Mutating an antibody Fv against a Borreliaceae STAS domain

Our target is a STAS domain-containing protein from Borreliaceae: MIYRPEGELVINSIFKVKEDLLHIFKKMKEGDTLIIDLSNVEKIDITFIQILYASNKYAKNRNLFVKIEYPSDEVLSSLIYGGFLVDIEDVDSFDLGLNLVGF

Our starting binder is this antibody Fv: VH: QVQLVQSGAEVKKPGASVKVSCKGSGYASDPARIHWVRQAPGQRLEWIGEIFTLLGRPKYNQKFKGRVTLTVDISASTAYMELSSLRSEDTAVYYCARQLRKPKGAQEYIWGQGTLVTVSS VL: DVVMTQSPLSLPVTPGEPASISCRSSQSFDEDSQRRRFNWYLQKPGQSPQLLIYGASTRASGVPDRFSGSGSGTDFTLKISRVEAEDVGVYYCMQSIKNPWTFGQGTKVEIK

The predicted pose of the binder on its target:
């Protein structure tokens, strides 16, 4: 499954992102992968970071997989500072994971 | 508009090492994805590896296994490529390039001018 | 390694005429995320390479609209609708799906 949000994913707009992800996760079955394509995302803030934390926990509990794809440099920086483990082999496609030390 | 400035040409003997510098700007405030590419005379471009300043660890082309080291000095906004155990087939022009990834998938590249490394006995 | 094969390797052109360069990949680019990793570069005589087309079909900033890219799967094409004297140089296709990044052999475009 592919989810392609657009624009700024910040406190003013995050409710739609949360609703979209809830509907997507309800449709997913064990072993399914969700790709969150960030190529059209201009900016993120702590509210999106928190949504990703919740998504990571939910996916682990249900044996689902979540991947992050194609962030801009600014968005990628925000994800790293938000404590996400970015795959050094491919910064443009990586499994959603946490650096527990960094958060 | 802003260029990457590479160190000057080098002449080395087989078995030596070379360290090429690539000076840019703004690494302390902006993440940088720095690639290294070489071109031997009459040959195609060959990717050596990349380093992303926020991750601090490089990604290498396996063909250079154990011979290449990529580093960055964030405060100096300078990336380095060191190639050891030089062979005559390592004679090439070495390029650095900064890849900029912008929203909507837009890409820009800023290239260094190239550094000729000649390996001869 | 992913093999990128260009055709032709030498392309003499008359100014004002169209030109076309093909690139075939041993790796298929079936998804949008994969096609984002297909680029064209131009290396003019005595210069560093420059990005021409990214994501198979999107012109880089400052690239004239006479340049266009297309393709999917294993087959890609760069077209120049009307060649100008400044377009001479070596054109390379490139993939960044798999380590290592690999380039085509290059297509030398020159004025005949």
């Amino acid at each position: 499954m592919i989810y392609r949000p657009e624009g700024e994913l910040v406190i003013n707009s995050i409710f739609k992102v949360k609703e979209d992800l809830l509907h997507i996760f309800k449709k997913m079955k064990e072993g399914d992968t969700l790709i969150i394509d960030l190529s059209n995302v201009e900016k993120i803030d702590i509210t999106f970071i928190q949504i990703l934390y919740a998504s990571n926990k939910y996916a682990k509990n249900r044996n689902l997989f979540v991947k992050i794809e194609y962030p801009s440099d600014e968005v990628l920086s925000s994800l790293i500072y938000g404590g996400f483990l970015v795959d050094i082999e491919d910064v443009d496609s990586f499994d959603l994971g946490l650096n527990l030390v960094g958060f | 508009q802003v260029q990457l400035v590479q160190s000057g040409a080098e002449v080395k003997k087989p078995g030596a090492s070379v360290k090429v510098s690539c000076k840019g700007s703004g690494y302390a405030s902006d993440p940088a994805r720095i690639h290294w590419v070489r071109q031997a005379p009459g040959q195609r471009l060959e990717w050596i590896g990349e380093i992303f300043t926020l991750l601090g660890r490089p990604k290498y082309n396996q063909k250079f296994k154990g011979r290449v080291t990529l580093t960055v000095d964030i405060s100096a906004s300078t990336a380095y490529m060191e190639l050891s155990s030089l062979r005559s087939e390592d004679t090439a022009v070495y390029y650095c390039a900064r890849q900029l990834r912008k929203p909507k998938g837009a890409q820009e590249y800023i290239w260094g001018q190239g550094t000729l490394v000649t390996v001869s006995s | 390694d992913v093999v990128m094969t260009q055709s032709p390797l030498s392309l003499p052109v008359t100014p004002g005429e169209p030109a076309s360069i093909s690139c075939r990949s041993s790796q298929s680019f079936d998804e949008d995320s994969q096609r984002r990793r297909f680029n064209w570069y131009l290396q003019k005589p005595g210069q560093s390479p420059q990005l021409l087309i990214y994501g198979a079909s999107t012109r880089a900033s400052g690239v004239p609209d006479r340049f266009s890219g297309s393709g999917s799967g294993t087959d890609f094409t760069l077209k120049i609708s009307r060649v100008e004297a400044e377009d001479v140089g070596v054109y390379y296709c490139m993939q960044s799906i798999k380590n290592p990044w690999t380039f085509g052999q290059g297509t030398k475009v020159e004025i005949k």

The site combines helical residues of the target, including Asp73, Leu76 and Ile80, with loops around Ser39, Tyr70 and the acidic stretch from Asp87 to Asp92. Numbering runs sequentially along each chain, and antibody residues are marked heavy-chain or light-chain. Every structure and every change in binding here is a prediction, and nothing has been measured. Each trial mutates the best design so far, which we call the parent.

The first trial changes heavy-chain arginine 33 to asparagine and heavy-chain arginine 101 to lysine, and is predicted to impair binding severely. In the parent, heavy-chain Arg33 in CDR-H1 forms salt bridges with the target's Asp73 and Asp92. Heavy-chain Arg101 in CDR-H3 also pairs with Asp92, while its backbone hydrogen-bonds to Asp73. The variant has no reliable pose. Losing a positive charge beside these acids is a plausible cause, but we cannot separate the two mutations.

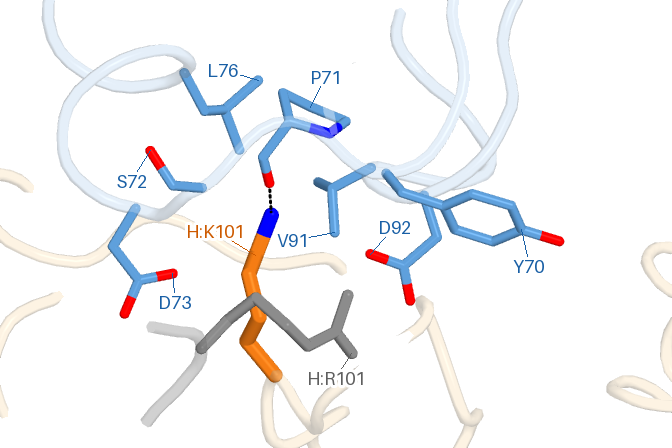
Heavy-chain arginine 101 to lysine near target Asp73 and Asp92, with the old side chain gray, the new one orange and target residues blue. In every panel, a dashed line is a polar contact in that particular model; the text counts only contacts that most of the models share.

Next come heavy-chain alanine 106 to lysine and light-chain arginine 36 to tyrosine, a pair predicted to improve binding. Light-chain Arg36, in CDR-L1, pairs with the target's Asp37 and lies against Tyr70, but also sits near the positive Arg4. The tyrosine instead rests on target Ser39 and hydrogen-bonds to Asn40, perhaps relieving repulsion while suiting this polar loop. Elsewhere, heavy-chain Lys59 trades target Glu89 for a salt bridge to Asp90. Heavy-chain position 106 makes no lasting contact either way, though it may still contribute. Both mutations go into the new parent.

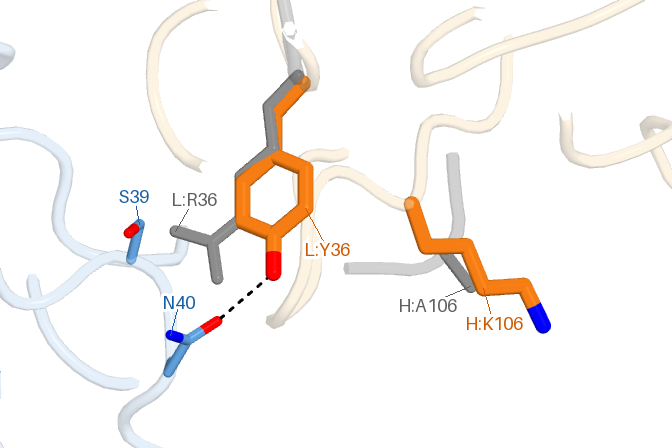
Light-chain arginine 36 to tyrosine and heavy-chain alanine 106 to lysine, with target Ser39 and Asn40 and the old binder overlaid on the new pose.

Changing heavy-chain alanine 28 to asparagine along with light-chain isoleucine 97 to tyrosine is predicted to impair binding. The asparagine, in CDR-H1, only grazes target Tyr81, where alanine has no stable contact. The tyrosine, in CDR-L3, settles against target Tyr70, which isoleucine hardly reaches. Heavy-chain Pro31 also gains packing, while heavy-chain Leu55 loses target Ile88. These mixed changes do not clearly explain the result, and the parent stays.

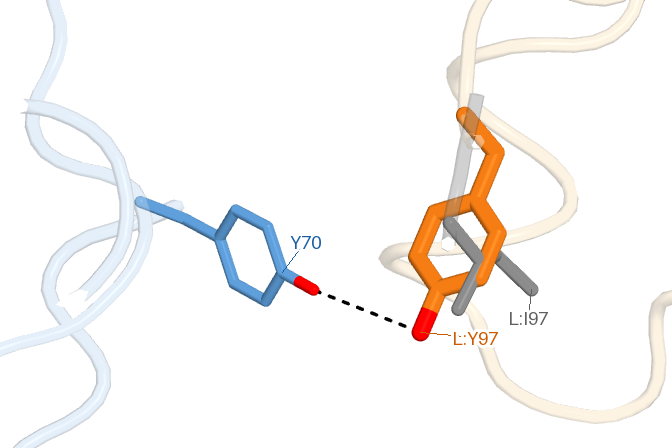
Light-chain isoleucine 97 to tyrosine beside target Tyr70.

Now take heavy-chain leucine 55 to glutamate. It is predicted to impair binding greatly. This CDR-H2 leucine lies against the target's Ile80 and Ile88, whereas glutamate finds no lasting partner, and the neighbouring heavy-chain Leu54 loses Ile80 as well. The likely reason is that a carboxylate is costly to pull out of water, and two isoleucines offer it nothing in return.

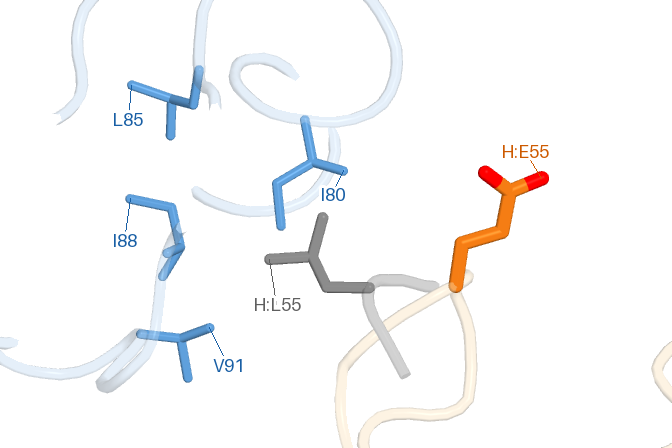
Heavy-chain leucine 55 to glutamate among target Ile80, Leu85, Ile88 and Val91.

With heavy-chain leucine 54 to isoleucine and heavy-chain arginine 101 to serine, the prediction is impaired binding. The isoleucine keeps the leucine's contacts with target Ile80 and Tyr81. Serine keeps the backbone hydrogen bonds to target Asp73 but gives up the salt bridge to Asp92, and heavy-chain Leu100 slips off Asp73. The visible losses cluster around the serine, although either mutation could be responsible.

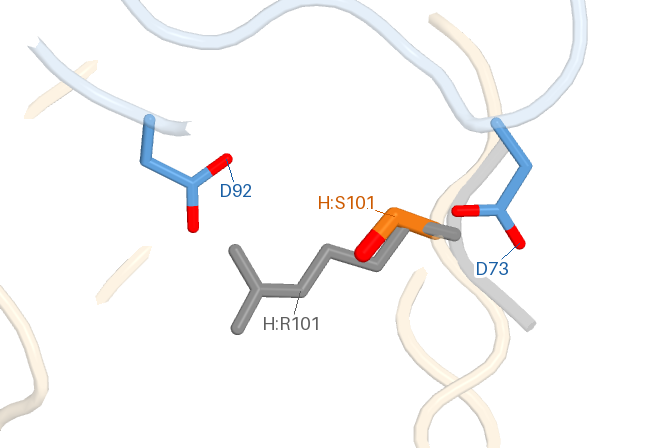
Heavy-chain arginine 101 to serine with target Asp73 and Asp92.

Heavy-chain glutamine 99 to threonine is predicted to leave binding about the same. Either residue, at the start of CDR-H3, merely brushes target Asp73, so exchanging one neutral polar side chain for another probably has little to disturb. We keep the parent.

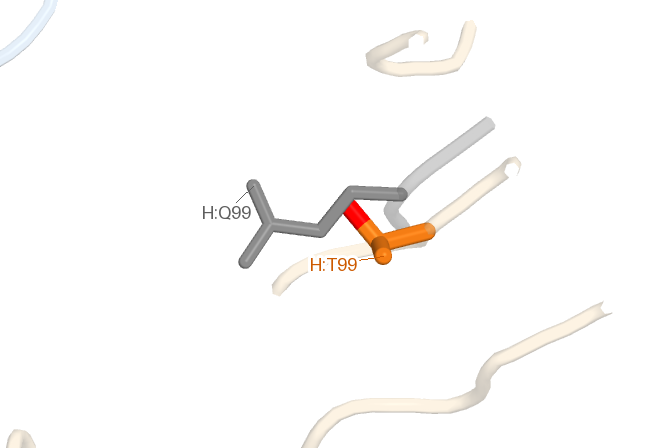
Heavy-chain glutamine 99 to threonine, with no target residue near enough to draw.

Further along that loop, heavy-chain proline 103 to threonine and heavy-chain lysine 104 to glutamine together are predicted to impair binding sharply. The proline nestles against target Val41, Glu42 and Ser72, and the lysine lies on Asn40 with its backbone hydrogen-bonded to that of Ser39. After mutation, threonine holds none of these and glutamine only skims the surface. Proline restricts the backbone, so it may hold the loop in a shape that fits, but this trial does not isolate it.

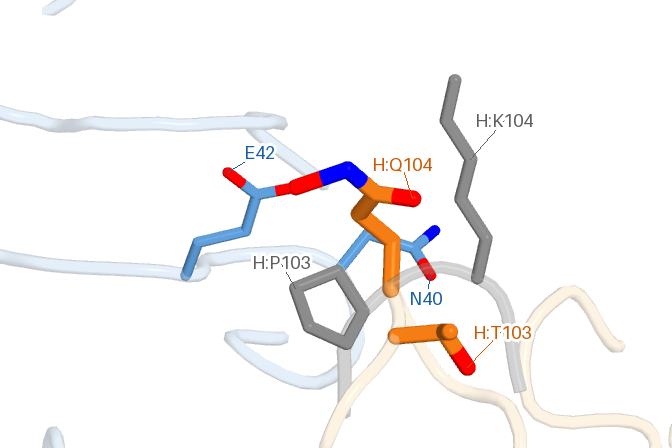
Heavy-chain proline 103 to threonine and lysine 104 to glutamine near target Asn40 and Glu42, with the old binder overlaid on the new pose.

What about heavy-chain arginine 33 to phenylalanine, alone? That is predicted to impair binding severely. The ring finds hydrophobic company in target Leu76 and Val91, but the salt bridges to Asp73 and Asp92 are gone, and heavy-chain Leu55 and Leu100 lose packing too. Here a single mutation accounts for the outcome, and it suggests that nonpolar contact cannot replace a positive charge between these aspartates.

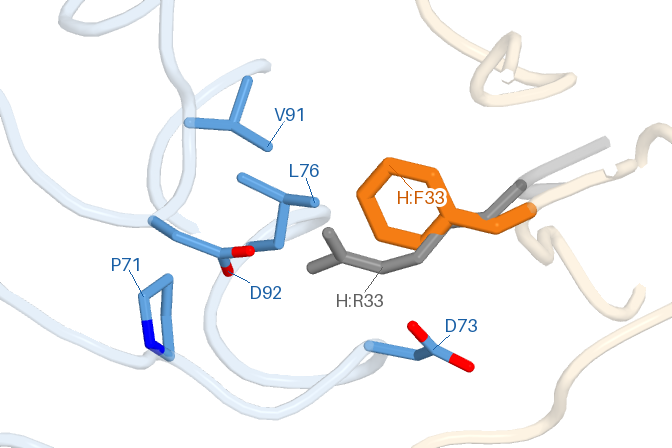
Heavy-chain arginine 33 to phenylalanine amid target Asp73, Leu76, Val91 and Asp92.

In CDR-H2, heavy-chain arginine 57 to leucine with heavy-chain proline 58 to tyrosine is predicted to impair binding. The arginine's salt bridge to target Asp87 gives way to leucine lying against Ile88 and Glu89. Neither proline nor tyrosine holds on to the target. The cost may come from losing a charge beside an acidic loop, from freeing the backbone, or from both.

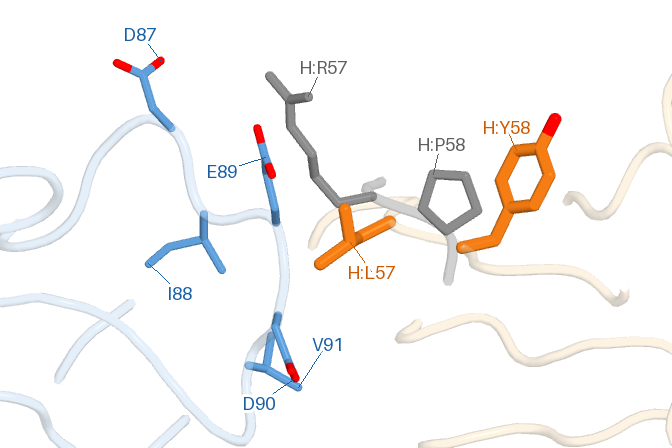
Heavy-chain arginine 57 to leucine and proline 58 to tyrosine along target Asp87 to Val91.

The next trial combines heavy-chain arginine 33 to tyrosine with light-chain arginine 37 to histidine, and is predicted to impair binding greatly. The tyrosine touches target Val91 in place of the salt bridges to Asp73 and Asp92. The histidine scarcely reaches target Tyr70, on which light-chain Arg37 rests. This resembles the phenylalanine result, though the histidine may add to the damage.

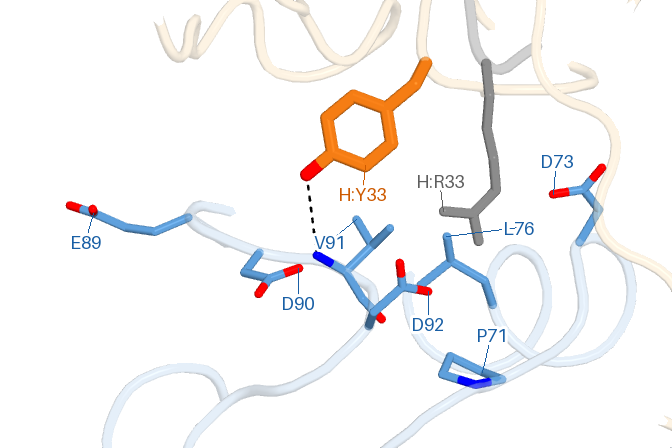
Heavy-chain arginine 33 to tyrosine near target Asp73, Val91 and Asp92.

On its own, heavy-chain arginine 101 to threonine is predicted to impair binding. As with serine, the backbone hydrogen bonds to target Asp73 survive, while the salt bridge to Asp92 and the packing of heavy-chain Leu100 disappear. Heavy-chain Arg33 gains a hydrogen bond to the backbone of target Pro71. A small hydroxyl-bearing side chain apparently does not make up for what arginine supplies.

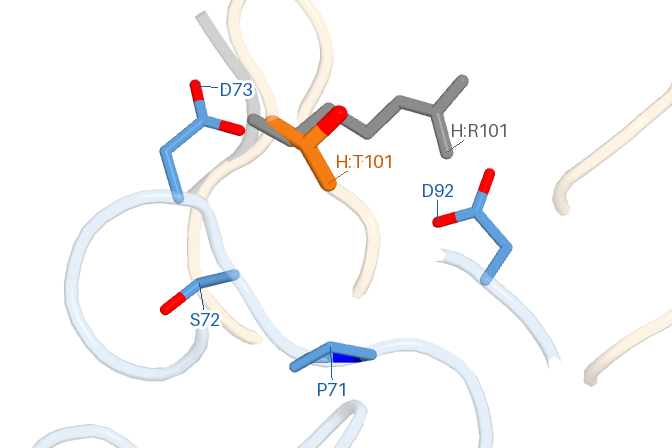
Heavy-chain arginine 101 to threonine with target Pro71, Ser72, Asp73 and Asp92.

For heavy-chain leucine 55 to aspartate, the prediction is severely impaired binding. The leucine covers target Ile80 and Ile88, and the variant cannot be placed on the target with confidence, so we have no new contacts to inspect. Taken with glutamate, it suggests that this hydrophobic patch rejects an acid of either length.

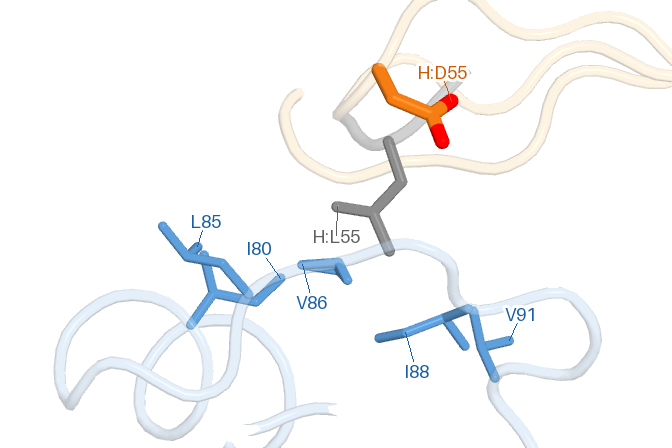
Heavy-chain leucine 55 to aspartate near target Ile80, Leu85 and Ile88.

Now consider heavy-chain arginine 101 to valine. It is predicted to improve binding, and the variant becomes the parent. Valine keeps the backbone hydrogen bonds to target Asp73 and loses the salt bridge to Asp92. Heavy-chain Arg33 picks up the backbone of target Pro71, and heavy-chain Leu100 loses its packing. We see those same changes with threonine, so the contacts do not explain the opposite outcomes. Valine has nearly threonine's shape, with a methyl in place of the hydroxyl, and perhaps that nonpolar group is easier to shield from water here.

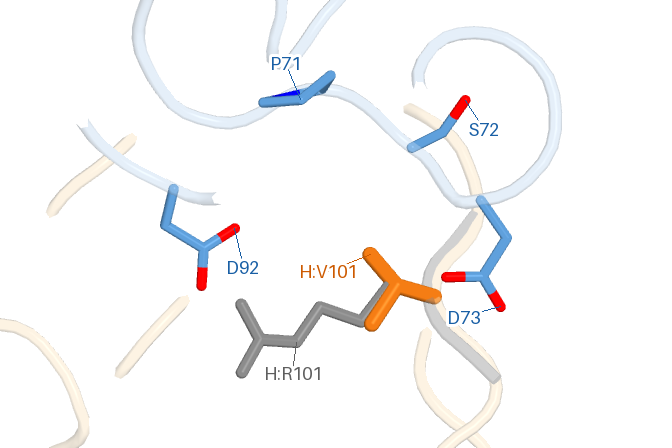
Heavy-chain arginine 101 to valine with target Pro71, Ser72, Asp73 and Asp92.

Against this parent, heavy-chain arginine 33 to phenylalanine plus heavy-chain arginine 57 to lysine is predicted to impair binding greatly. The first arginine ties together target Pro71, Asp73 and Asp92, and the second pairs with Asp87 and leans on Glu89. No dependable pose emerges. Lysine preserves the charge, so the earlier single mutation makes phenylalanine the likelier cause, without clearing the lysine.

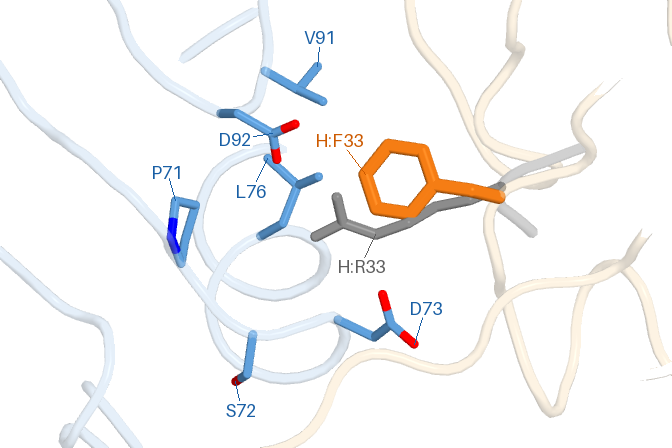
Heavy-chain arginine 33 to phenylalanine near target Pro71, Asp73 and Asp92.

Heavy-chain arginine 33 to tyrosine, this time alone, is predicted to impair binding severely. The variant's placement is too uncertain to read contacts from. Tyrosine can donate a hydrogen bond, but a neutral hydroxyl is presumably a poor substitute for a charged group that serves target Asp73, Asp92 and the Pro71 backbone at once.

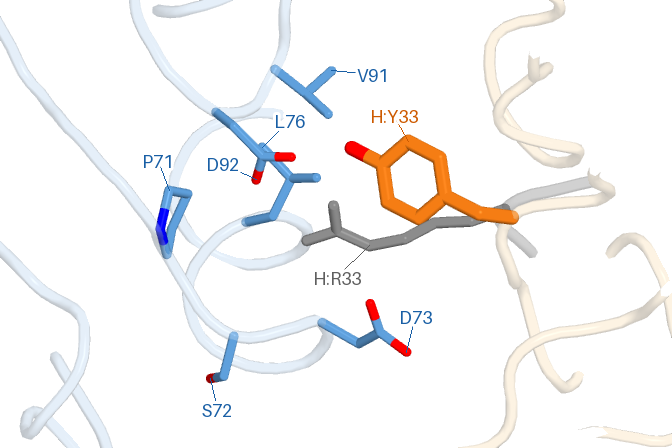
Heavy-chain arginine 33 to tyrosine near target Asp73 and Asp92, with the variant overlaid on the parent's pose.

Pairing heavy-chain valine 101 to alanine with light-chain arginine 37 to histidine is predicted to impair binding sharply. In this parent the valine's backbone bonds to target Asp73, and light-chain Arg37 both rests on Tyr70 and pairs with Asp92. The variant yields no trustworthy pose. Alanine may support the loop less well, and histidine is shorter than arginine and mostly neutral, but we cannot apportion the loss.

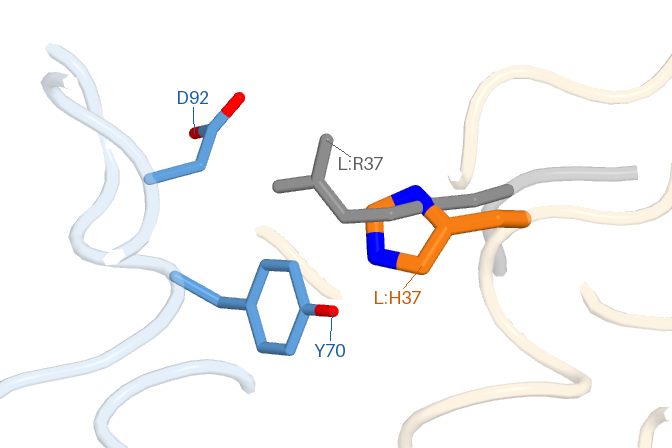
Light-chain arginine 37 to histidine with target Tyr70 and Asp92.

When we mutate heavy-chain arginine 33 to threonine, binding is predicted to be greatly impaired. No reliable pose shows what replaces the links to target Pro71, Asp73 and Asp92. Since a small polar residue fails just as the aromatic ones do, bulk alone is an unlikely explanation. What they all lack is arginine's charge and flexible reach.

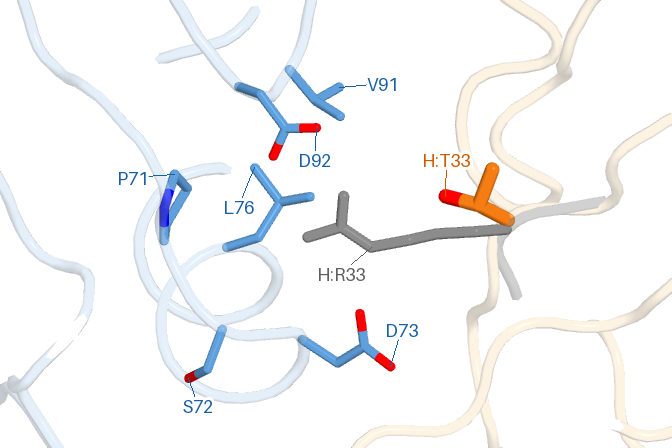
Heavy-chain arginine 33 to threonine near target Asp73 and Asp92, with the variant overlaid on the parent's pose.

Heavy-chain leucine 100 to histidine with light-chain arginine 37 to tryptophan is predicted to make little difference to binding. Histidine, like leucine, only grazes target Asp73. Tryptophan keeps the contact with target Tyr70 but loses the salt bridge to Asp92, which heavy-chain Lys59 now takes up. That exchange may explain why the pair is tolerated. The parent is retained.

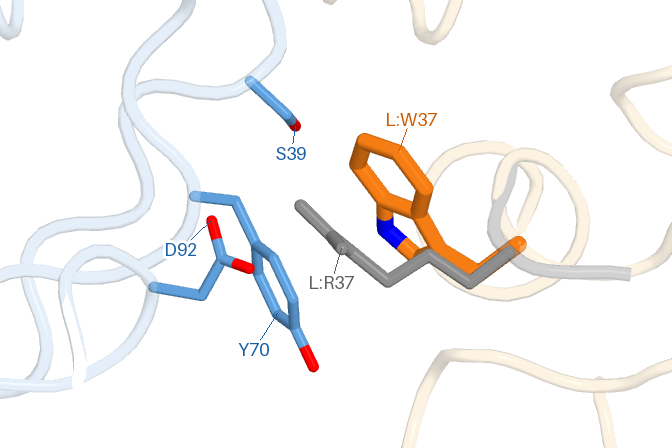
Light-chain arginine 37 to tryptophan with target Ser39, Tyr70 and Asp92.

The best design overall therefore carries heavy-chain arginine 101 to valine, heavy-chain alanine 106 to lysine and light-chain arginine 36 to tyrosine. It is predicted to bind far better than the start, with moderate confidence in the modelled interface.

Here is its sequence: VH: QVQLVQSGAEVKKPGASVKVSCKGSGYASDPARIHWVRQAPGQRLEWIGEIFTLLGRPKYNQKFKGRVTLTVDISASTAYMELSSLRSEDTAVYYCARQLVKPKGKQEYIWGQGTLVTVSS VL: DVVMTQSPLSLPVTPGEPASISCRSSQSFDEDSQRYRFNWYLQKPGQSPQLLIYGASTRASGVPDRFSGSGSGTDFTLKISRVEAEDVGVYYCMQSIKNPWTFGQGTKVEIK

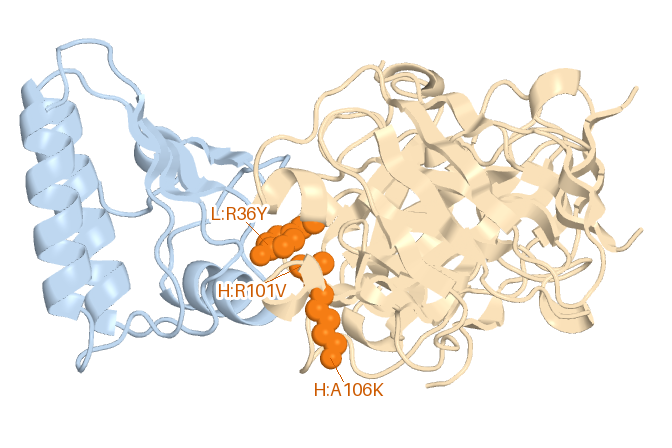
The whole final complex, with the target pale blue, the binder pale orange and side chains that differ from the start as orange spheres.

So what does this target want? Above all, the predictions favor arginine at heavy-chain 33, between target Asp73 and Asp92. They favor hydrophobic side chains over the patch around target Ile80, supplied by heavy-chain Phe52, Leu54 and Leu55, of which only Leu55 is tested alone. Along the target's acidic loop, the best model places positive charges from heavy-chain Arg57, Lys59 and Lys65.

At heavy-chain 101, where the backbone does the hydrogen bonding, the predictions prefer valine to arginine, and they favor keeping heavy-chain Pro103 and Lys104 against the target's Ser39 loop. Light-chain Tyr36 suits that same loop, though its benefit is seen only together with heavy-chain Lys106. Light-chain 37 appears to want a side chain large enough to lie on target Tyr70. The things to avoid, on these predictions, are neutral replacements at heavy-chain 33, acids at heavy-chain 55 and small hydroxyl-bearing residues at heavy-chain 101.